# Nanobody design against an anti-sigma factor antagonist

The site on this anti-sigma factor antagonist from Eubacteriales posed a mixed chemical problem. Its helices placed charged and polar side chains beside leucine, isoleucine and glycine, so a binder had to meet groups that favor water next to surfaces that shun it. All structures and binding effects described here were computed, and none was measured.

Target sequence: MDVSFSREGDSLVVMIEGEIDHHTASRVRERIDNKFLMEPVKNMILDLSRVTFMDSAGIGLILGRMNRVTSIGGKVTLRKPQPEIQRLLRMSKLEALVDLDA

Starting nanobody sequence: DVQLVESGGGLVQAGGSLRLSCAASGFTFSSYPMYWGRQAPGKGREWVSGITGDSRFIAYASSVKGRFTISRDNAKNTLYLQMNNLKPEDTALYYCARTNDDDFADDAADLAHWGQGTQVTVSS

Numbering runs sequentially along each chain rather than by an antibody scheme. Every mutation was in the nanobody, and each mutant was compared with the template, the best design up to that point.

## The CDR3 and CDR2 contact surfaces

D102K was predicted to be very harmful. In the template, this CDR3 aspartate formed salt bridges with target R65 and R68, though it also lay near the like-charged target D33. The mutant could not be placed on the target with confidence, plausibly because lysine brought a positive charge up to the arginines.

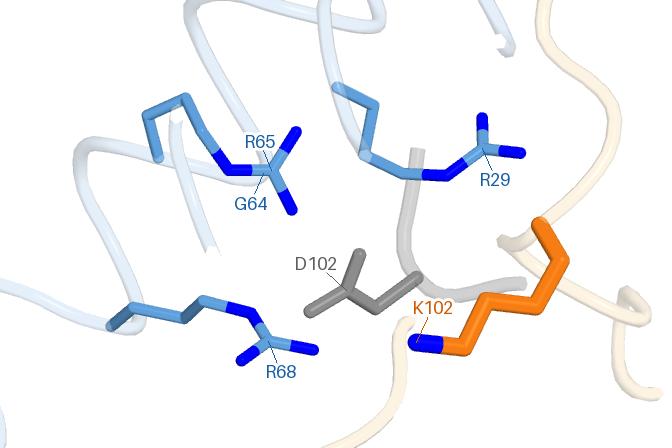
D102K is overlaid on the template's pose near target R29, G64, R65 and R68, with the old side chain gray, the new one orange and target residues blue. These views use one predicted model apiece and draw its polar contacts as dashes; the discussion ignores those that don't recur across predictions.

Together, G53L and D54N in CDR2 were predicted to impair binding severely. G53 had only grazed target N67, while D54 had a backbone hydrogen bond with that residue. No reliable complex emerged, so the effect of added bulk could not be separated from that of lost charge.

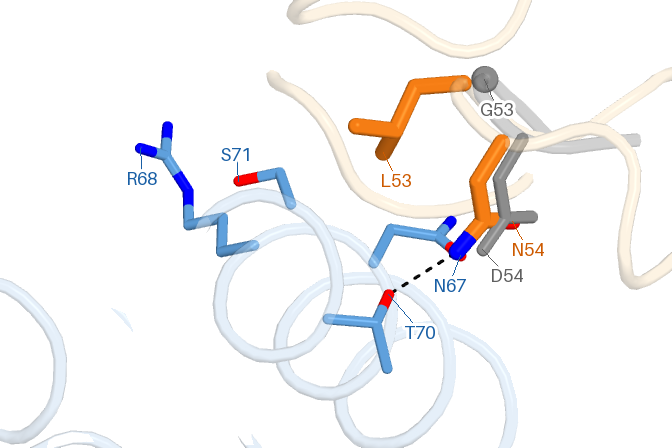
G53L and D54N are shown with target N67, R68, T70 and S71.

D106N, in CDR3, was also predicted to be very harmful. The aspartate had made only marginal contact with target S56, yet its neutral counterpart left the binding mode uncertain. That faint contact did not explain so large an effect.

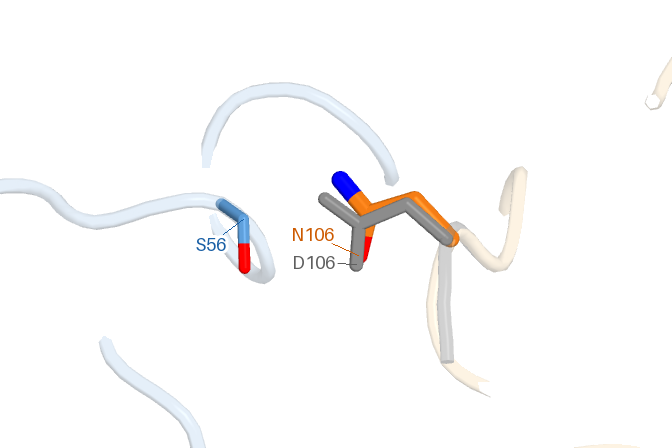
D106N is shown beside target S56.

F57I was predicted to impair binding greatly. The CDR2 phenylalanine had rested against target L63 and L97, and the mutant had no dependable placement. Isoleucine is also hydrophobic, which suggested that the reach or flat shape of the ring mattered here.

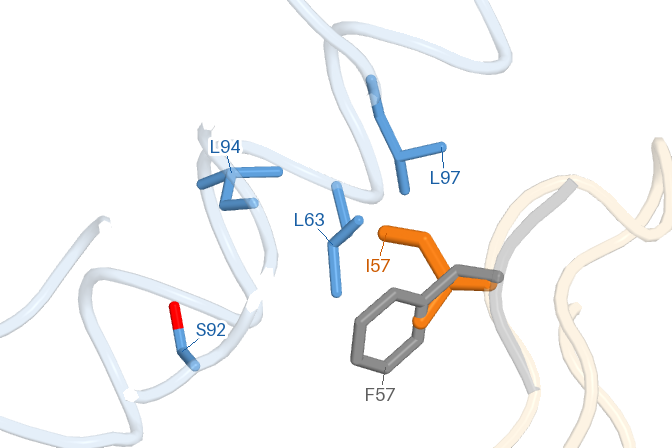
F57I is overlaid on the template's pose near target L63, S92, L94 and L97.

In CDR3, D101W was predicted to be highly harmful. D101 had lain against target R29 and formed a salt bridge with it. The tryptophan mutant gave no trustworthy complex; its large ring may have fitted poorly, although size and charge changed at once.

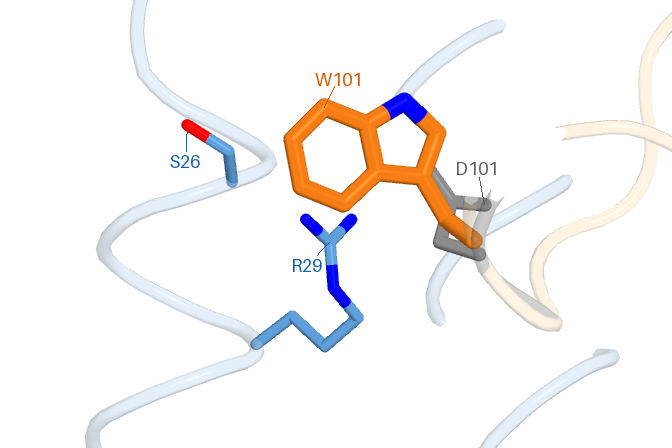
D101W is overlaid on the template's pose beside target S26 and R29.

The mutant combining R56Y and D106T was predicted to impair binding sharply. R56 in CDR2 had brushed target M66, T70 and L97, as D106 had brushed target S56. With such light contacts before and no credible geometry afterward, the cause remained open.

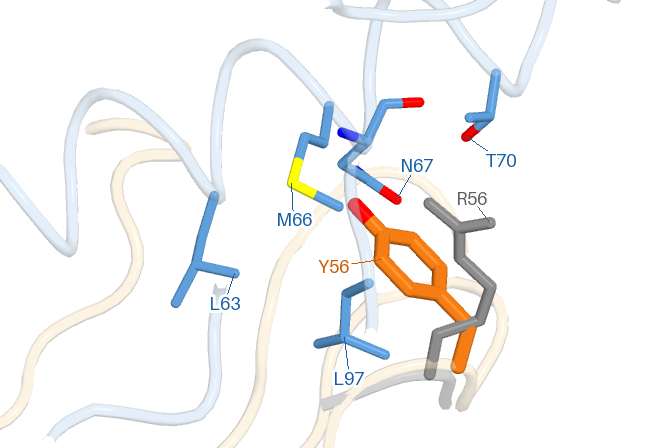
R56Y is shown with target L63, M66, N67, T70 and L97.

Pairing D102Q with F104I was predicted to be very harmful, and the starting design remained the template. Glutamine removed the charge that had paired with target R65 and R68. F104 had leaned on target L63 and shared a backbone-to-backbone hydrogen bond with target G60, an arrangement that a beta-branched isoleucine might disturb. The mutant's position was uncertain, and either mutation could have been responsible.

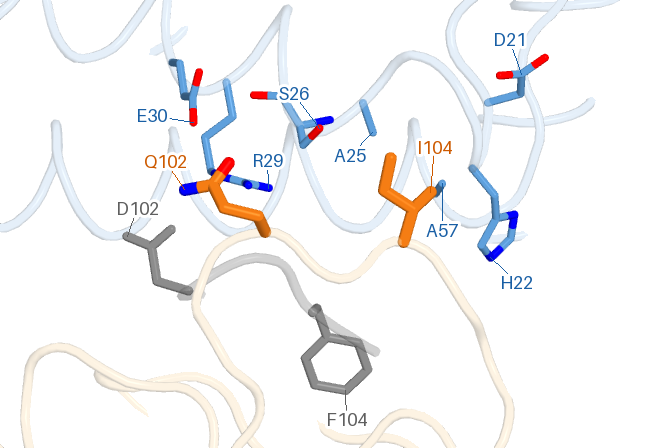
D102Q and F104I are overlaid on the template's pose, with target D21, H22, A25, S26, R29, E30 and A57 drawn.

## CDR3 between target R29 and I59

D101N with D106F was predicted to improve binding greatly, and both mutations entered the template. N101 still lay against target R29, without the salt bridge. F106 settled onto target S56 and I59, where the aspartate had scarcely reached S56, while binder F57 lost its contact with target L97. Covering the nonpolar I59 with a ring offered a plausible gain, but neither mutation was tested alone. The pair did show that the design could do without a charge at binder position 101.

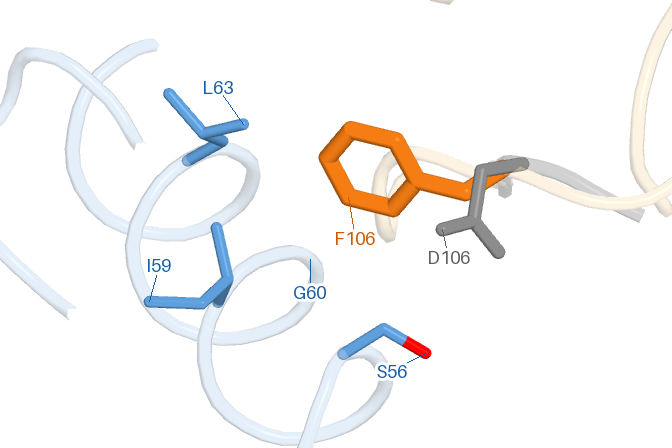
D106F is shown with target S56, I59, G60 and L63.

On this template, D102Y with D103N was predicted to be severely harmful. D103 had nestled against target R29, G60 and L61 and formed salt bridges with R29 and R65, while D102 paired with target R65 and R68. The mutant yielded no convincing complex, probably because the arginine cluster had lost both acidic partners.

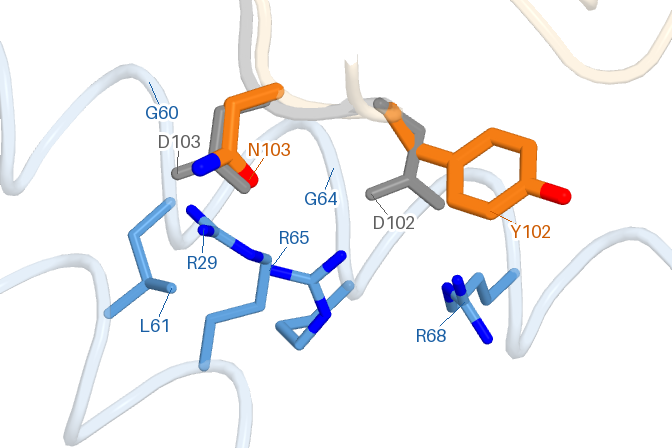
D102Y and D103N are overlaid on the template's pose near target R29, G60, L61, G64, R65 and R68.

A105P was predicted to impair binding strongly. A105 had no persistent contact with the target, and the mutant could not be positioned reliably, so contacts gave no explanation. Proline restricts the backbone and removes its amide hydrogen, which might have distorted the loop between binder F104 and F106.

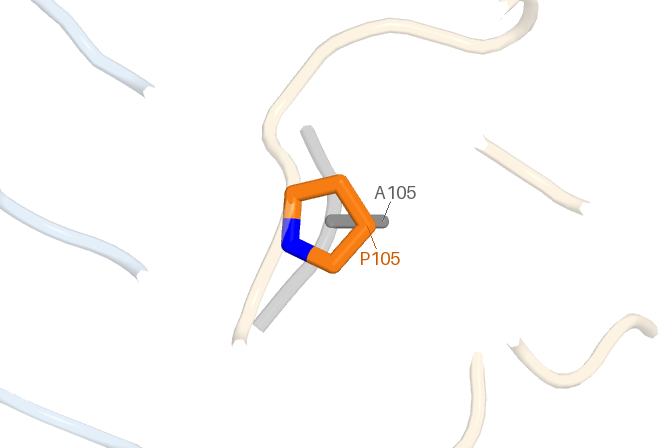
A105P is shown with no target residue near enough to draw.

## The target surface from S56 to N67

P33F, in CDR1, was predicted to be very helpful and was carried forward. Proline had made no lasting target contact, whereas phenylalanine lay across target L63, G64 and N67. Glycine leaves an open patch on a helix, and the ring probably profited from covering it beside a leucine. Elsewhere, binder F57 regained target L97, and a backbone hydrogen bond to target N67 passed from binder D54 to binder S31.

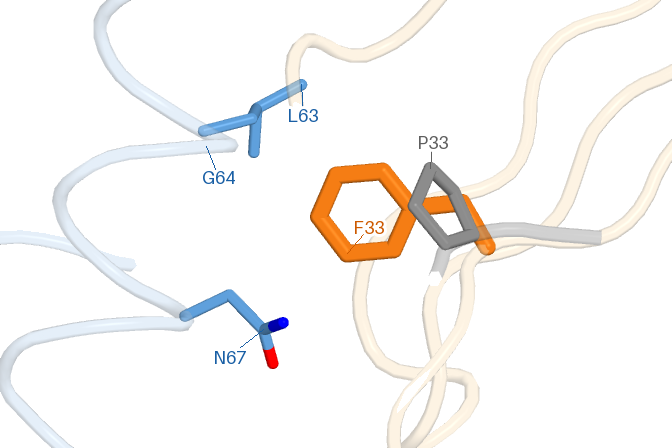
P33F is shown with target L63, G64 and N67.

F57L was predicted to impair binding by a wide margin. Leucine still touched target L63 and L97, so the identity of its partners did not account for the loss. Together with F57I, this suggested that an aromatic ring filled the space better than a smaller aliphatic side chain.

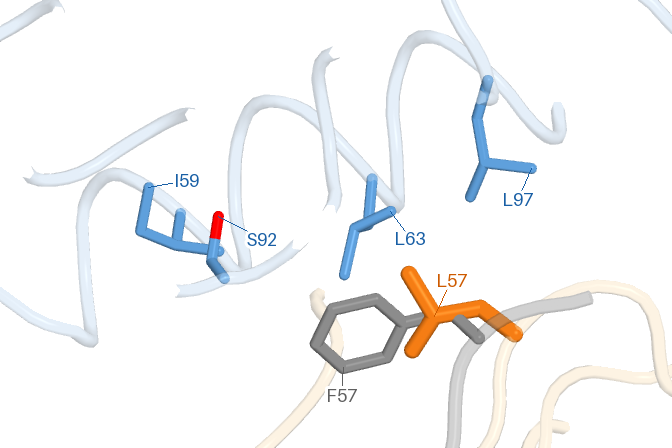
F57L is shown with target I59, L63, S92 and L97.

F106L was likewise predicted to be very harmful. Leucine kept the contacts with target S56 and I59, though binder S31 lost its backbone hydrogen bond to target N67. This single mutation showed that the side chain at binder position 106 mattered in its own right, perhaps because a ring covered the surface more fully.

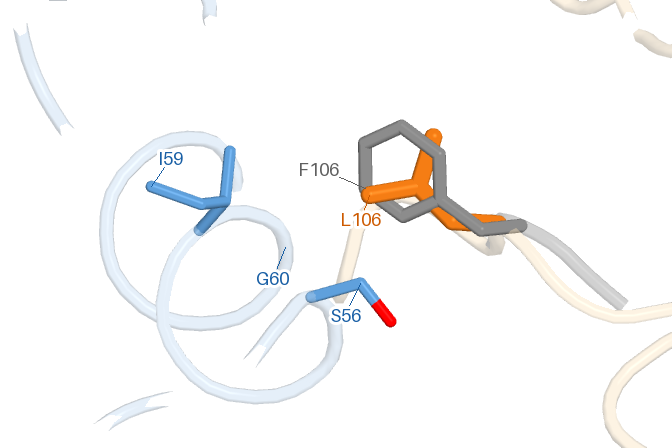
F106L is shown with target S56, I59 and G60.

## The target's arginine cluster

D103W was predicted to impair binding drastically. It removed the carboxylate that had bridged target R29 and R65 and put a bulky ring where the aspartate had fitted against target G60 and L61. No secure placement resulted, and both lost charge and crowding were plausible causes.

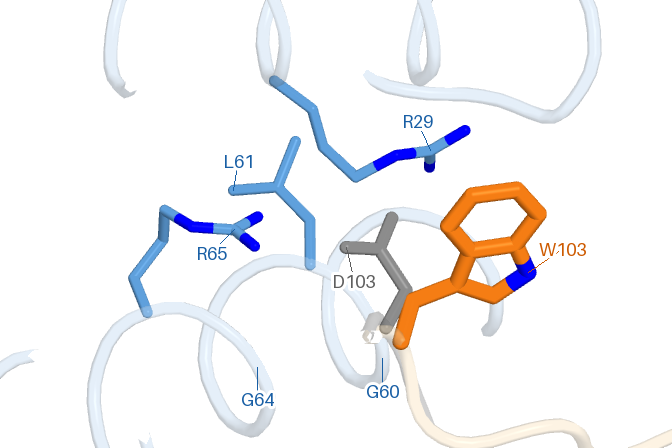
D103W is shown with target R29, G60, L61, G64 and R65.

D102S with F106H was predicted to be harmful, though less so than the earlier losses. Serine made a hydrogen bond to target R65 in place of the salt bridges to R65 and R68 and the close contact with R68. Histidine stayed against target S56 and I59 and added a hydrogen bond to the S56 backbone. The new bonds apparently did not make up for the lost charge, the more polar ring, or both.

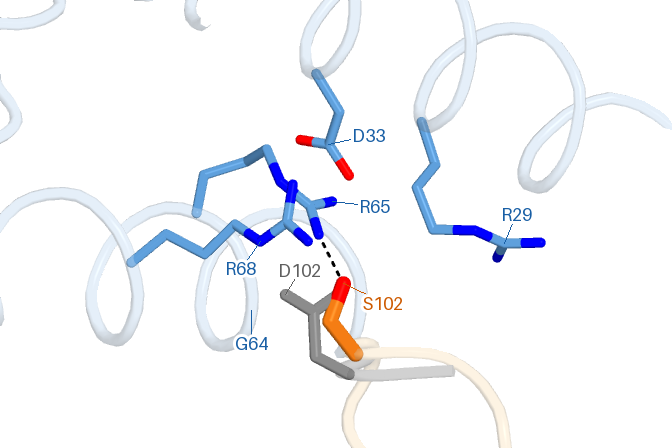
D102S is shown with target R29, D33, G64, R65 and R68.

## CDR2 beside target N67 and L97

G53V was predicted to improve binding and joined the template. Glycine had no stable target contact in this background, while valine rested on target N67, probably filling a small gap. Binder S31 lost its backbone hydrogen bond to N67, so that bond appeared dispensable. The earlier G53L had come with D54N on a different template and therefore set no firm size limit.

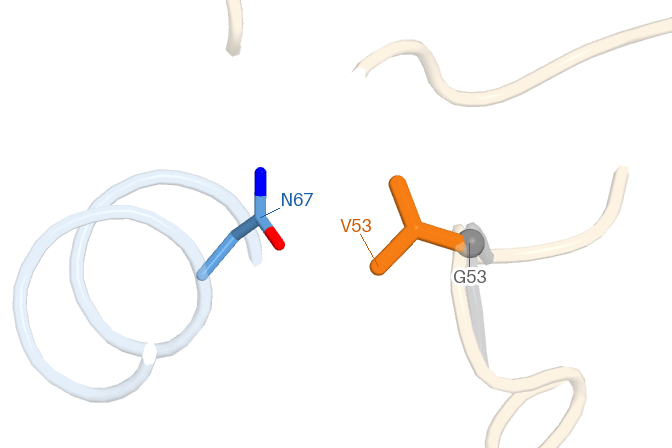
G53V is shown beside target N67.

R56Q was predicted to be harmless but brought no clear gain, and it was not kept. Arginine and glutamine both only skimmed target L97, consistent with a peripheral position whose charge mattered little.

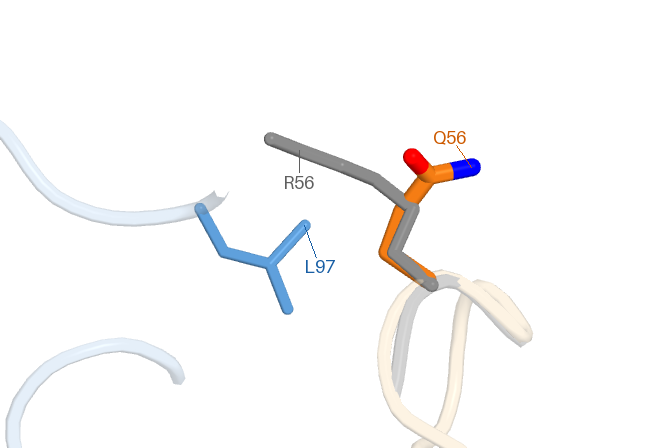
R56Q is shown beside target L97.

## The interface as a whole

The best design carried P33F, G53V, D101N and D106F. It was predicted to bind far better than the start, with a confidently modelled interface.

Its sequence: DVQLVESGGGLVQAGGSLRLSCAASGFTFSSYFMYWGRQAPGKGREWVSGITVDSRFIAYASSVKGRFTISRDNAKNTLYLQMNNLKPEDTALYYCARTNNDDFAFDAADLAHWGQGTQVTVSS

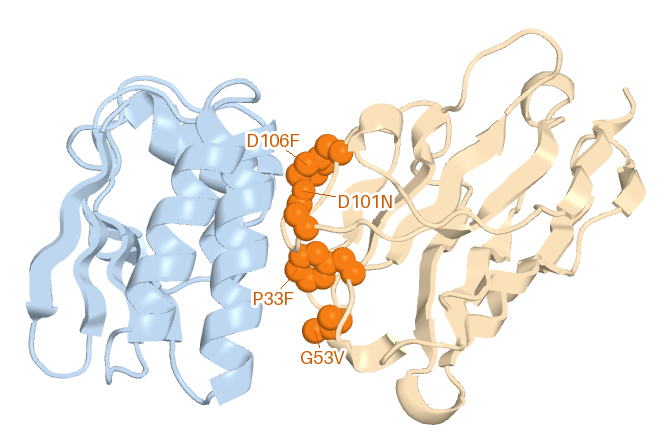
The whole complex is shown with the target pale blue, the binder pale orange and side chains that differ from the start as orange spheres.

The predictions favored a binder that met the target's arginines with acids and its nonpolar surface with rings. Aspartates at binder positions 102 and 103 served target R29, R65 and R68. Phenylalanines at binder positions 33, 57, 104 and 106 covered the patch around target I59, G60, L63, G64 and L97. A compact valine at binder position 53 suited target N67, and a neutral asparagine sufficed at 101.

The predictions disfavored a positive charge at binder position 102, tryptophan at 101 or 103, proline at 105, and smaller aliphatic replacements for the rings at 57 and 106, even when these touched the same target residues.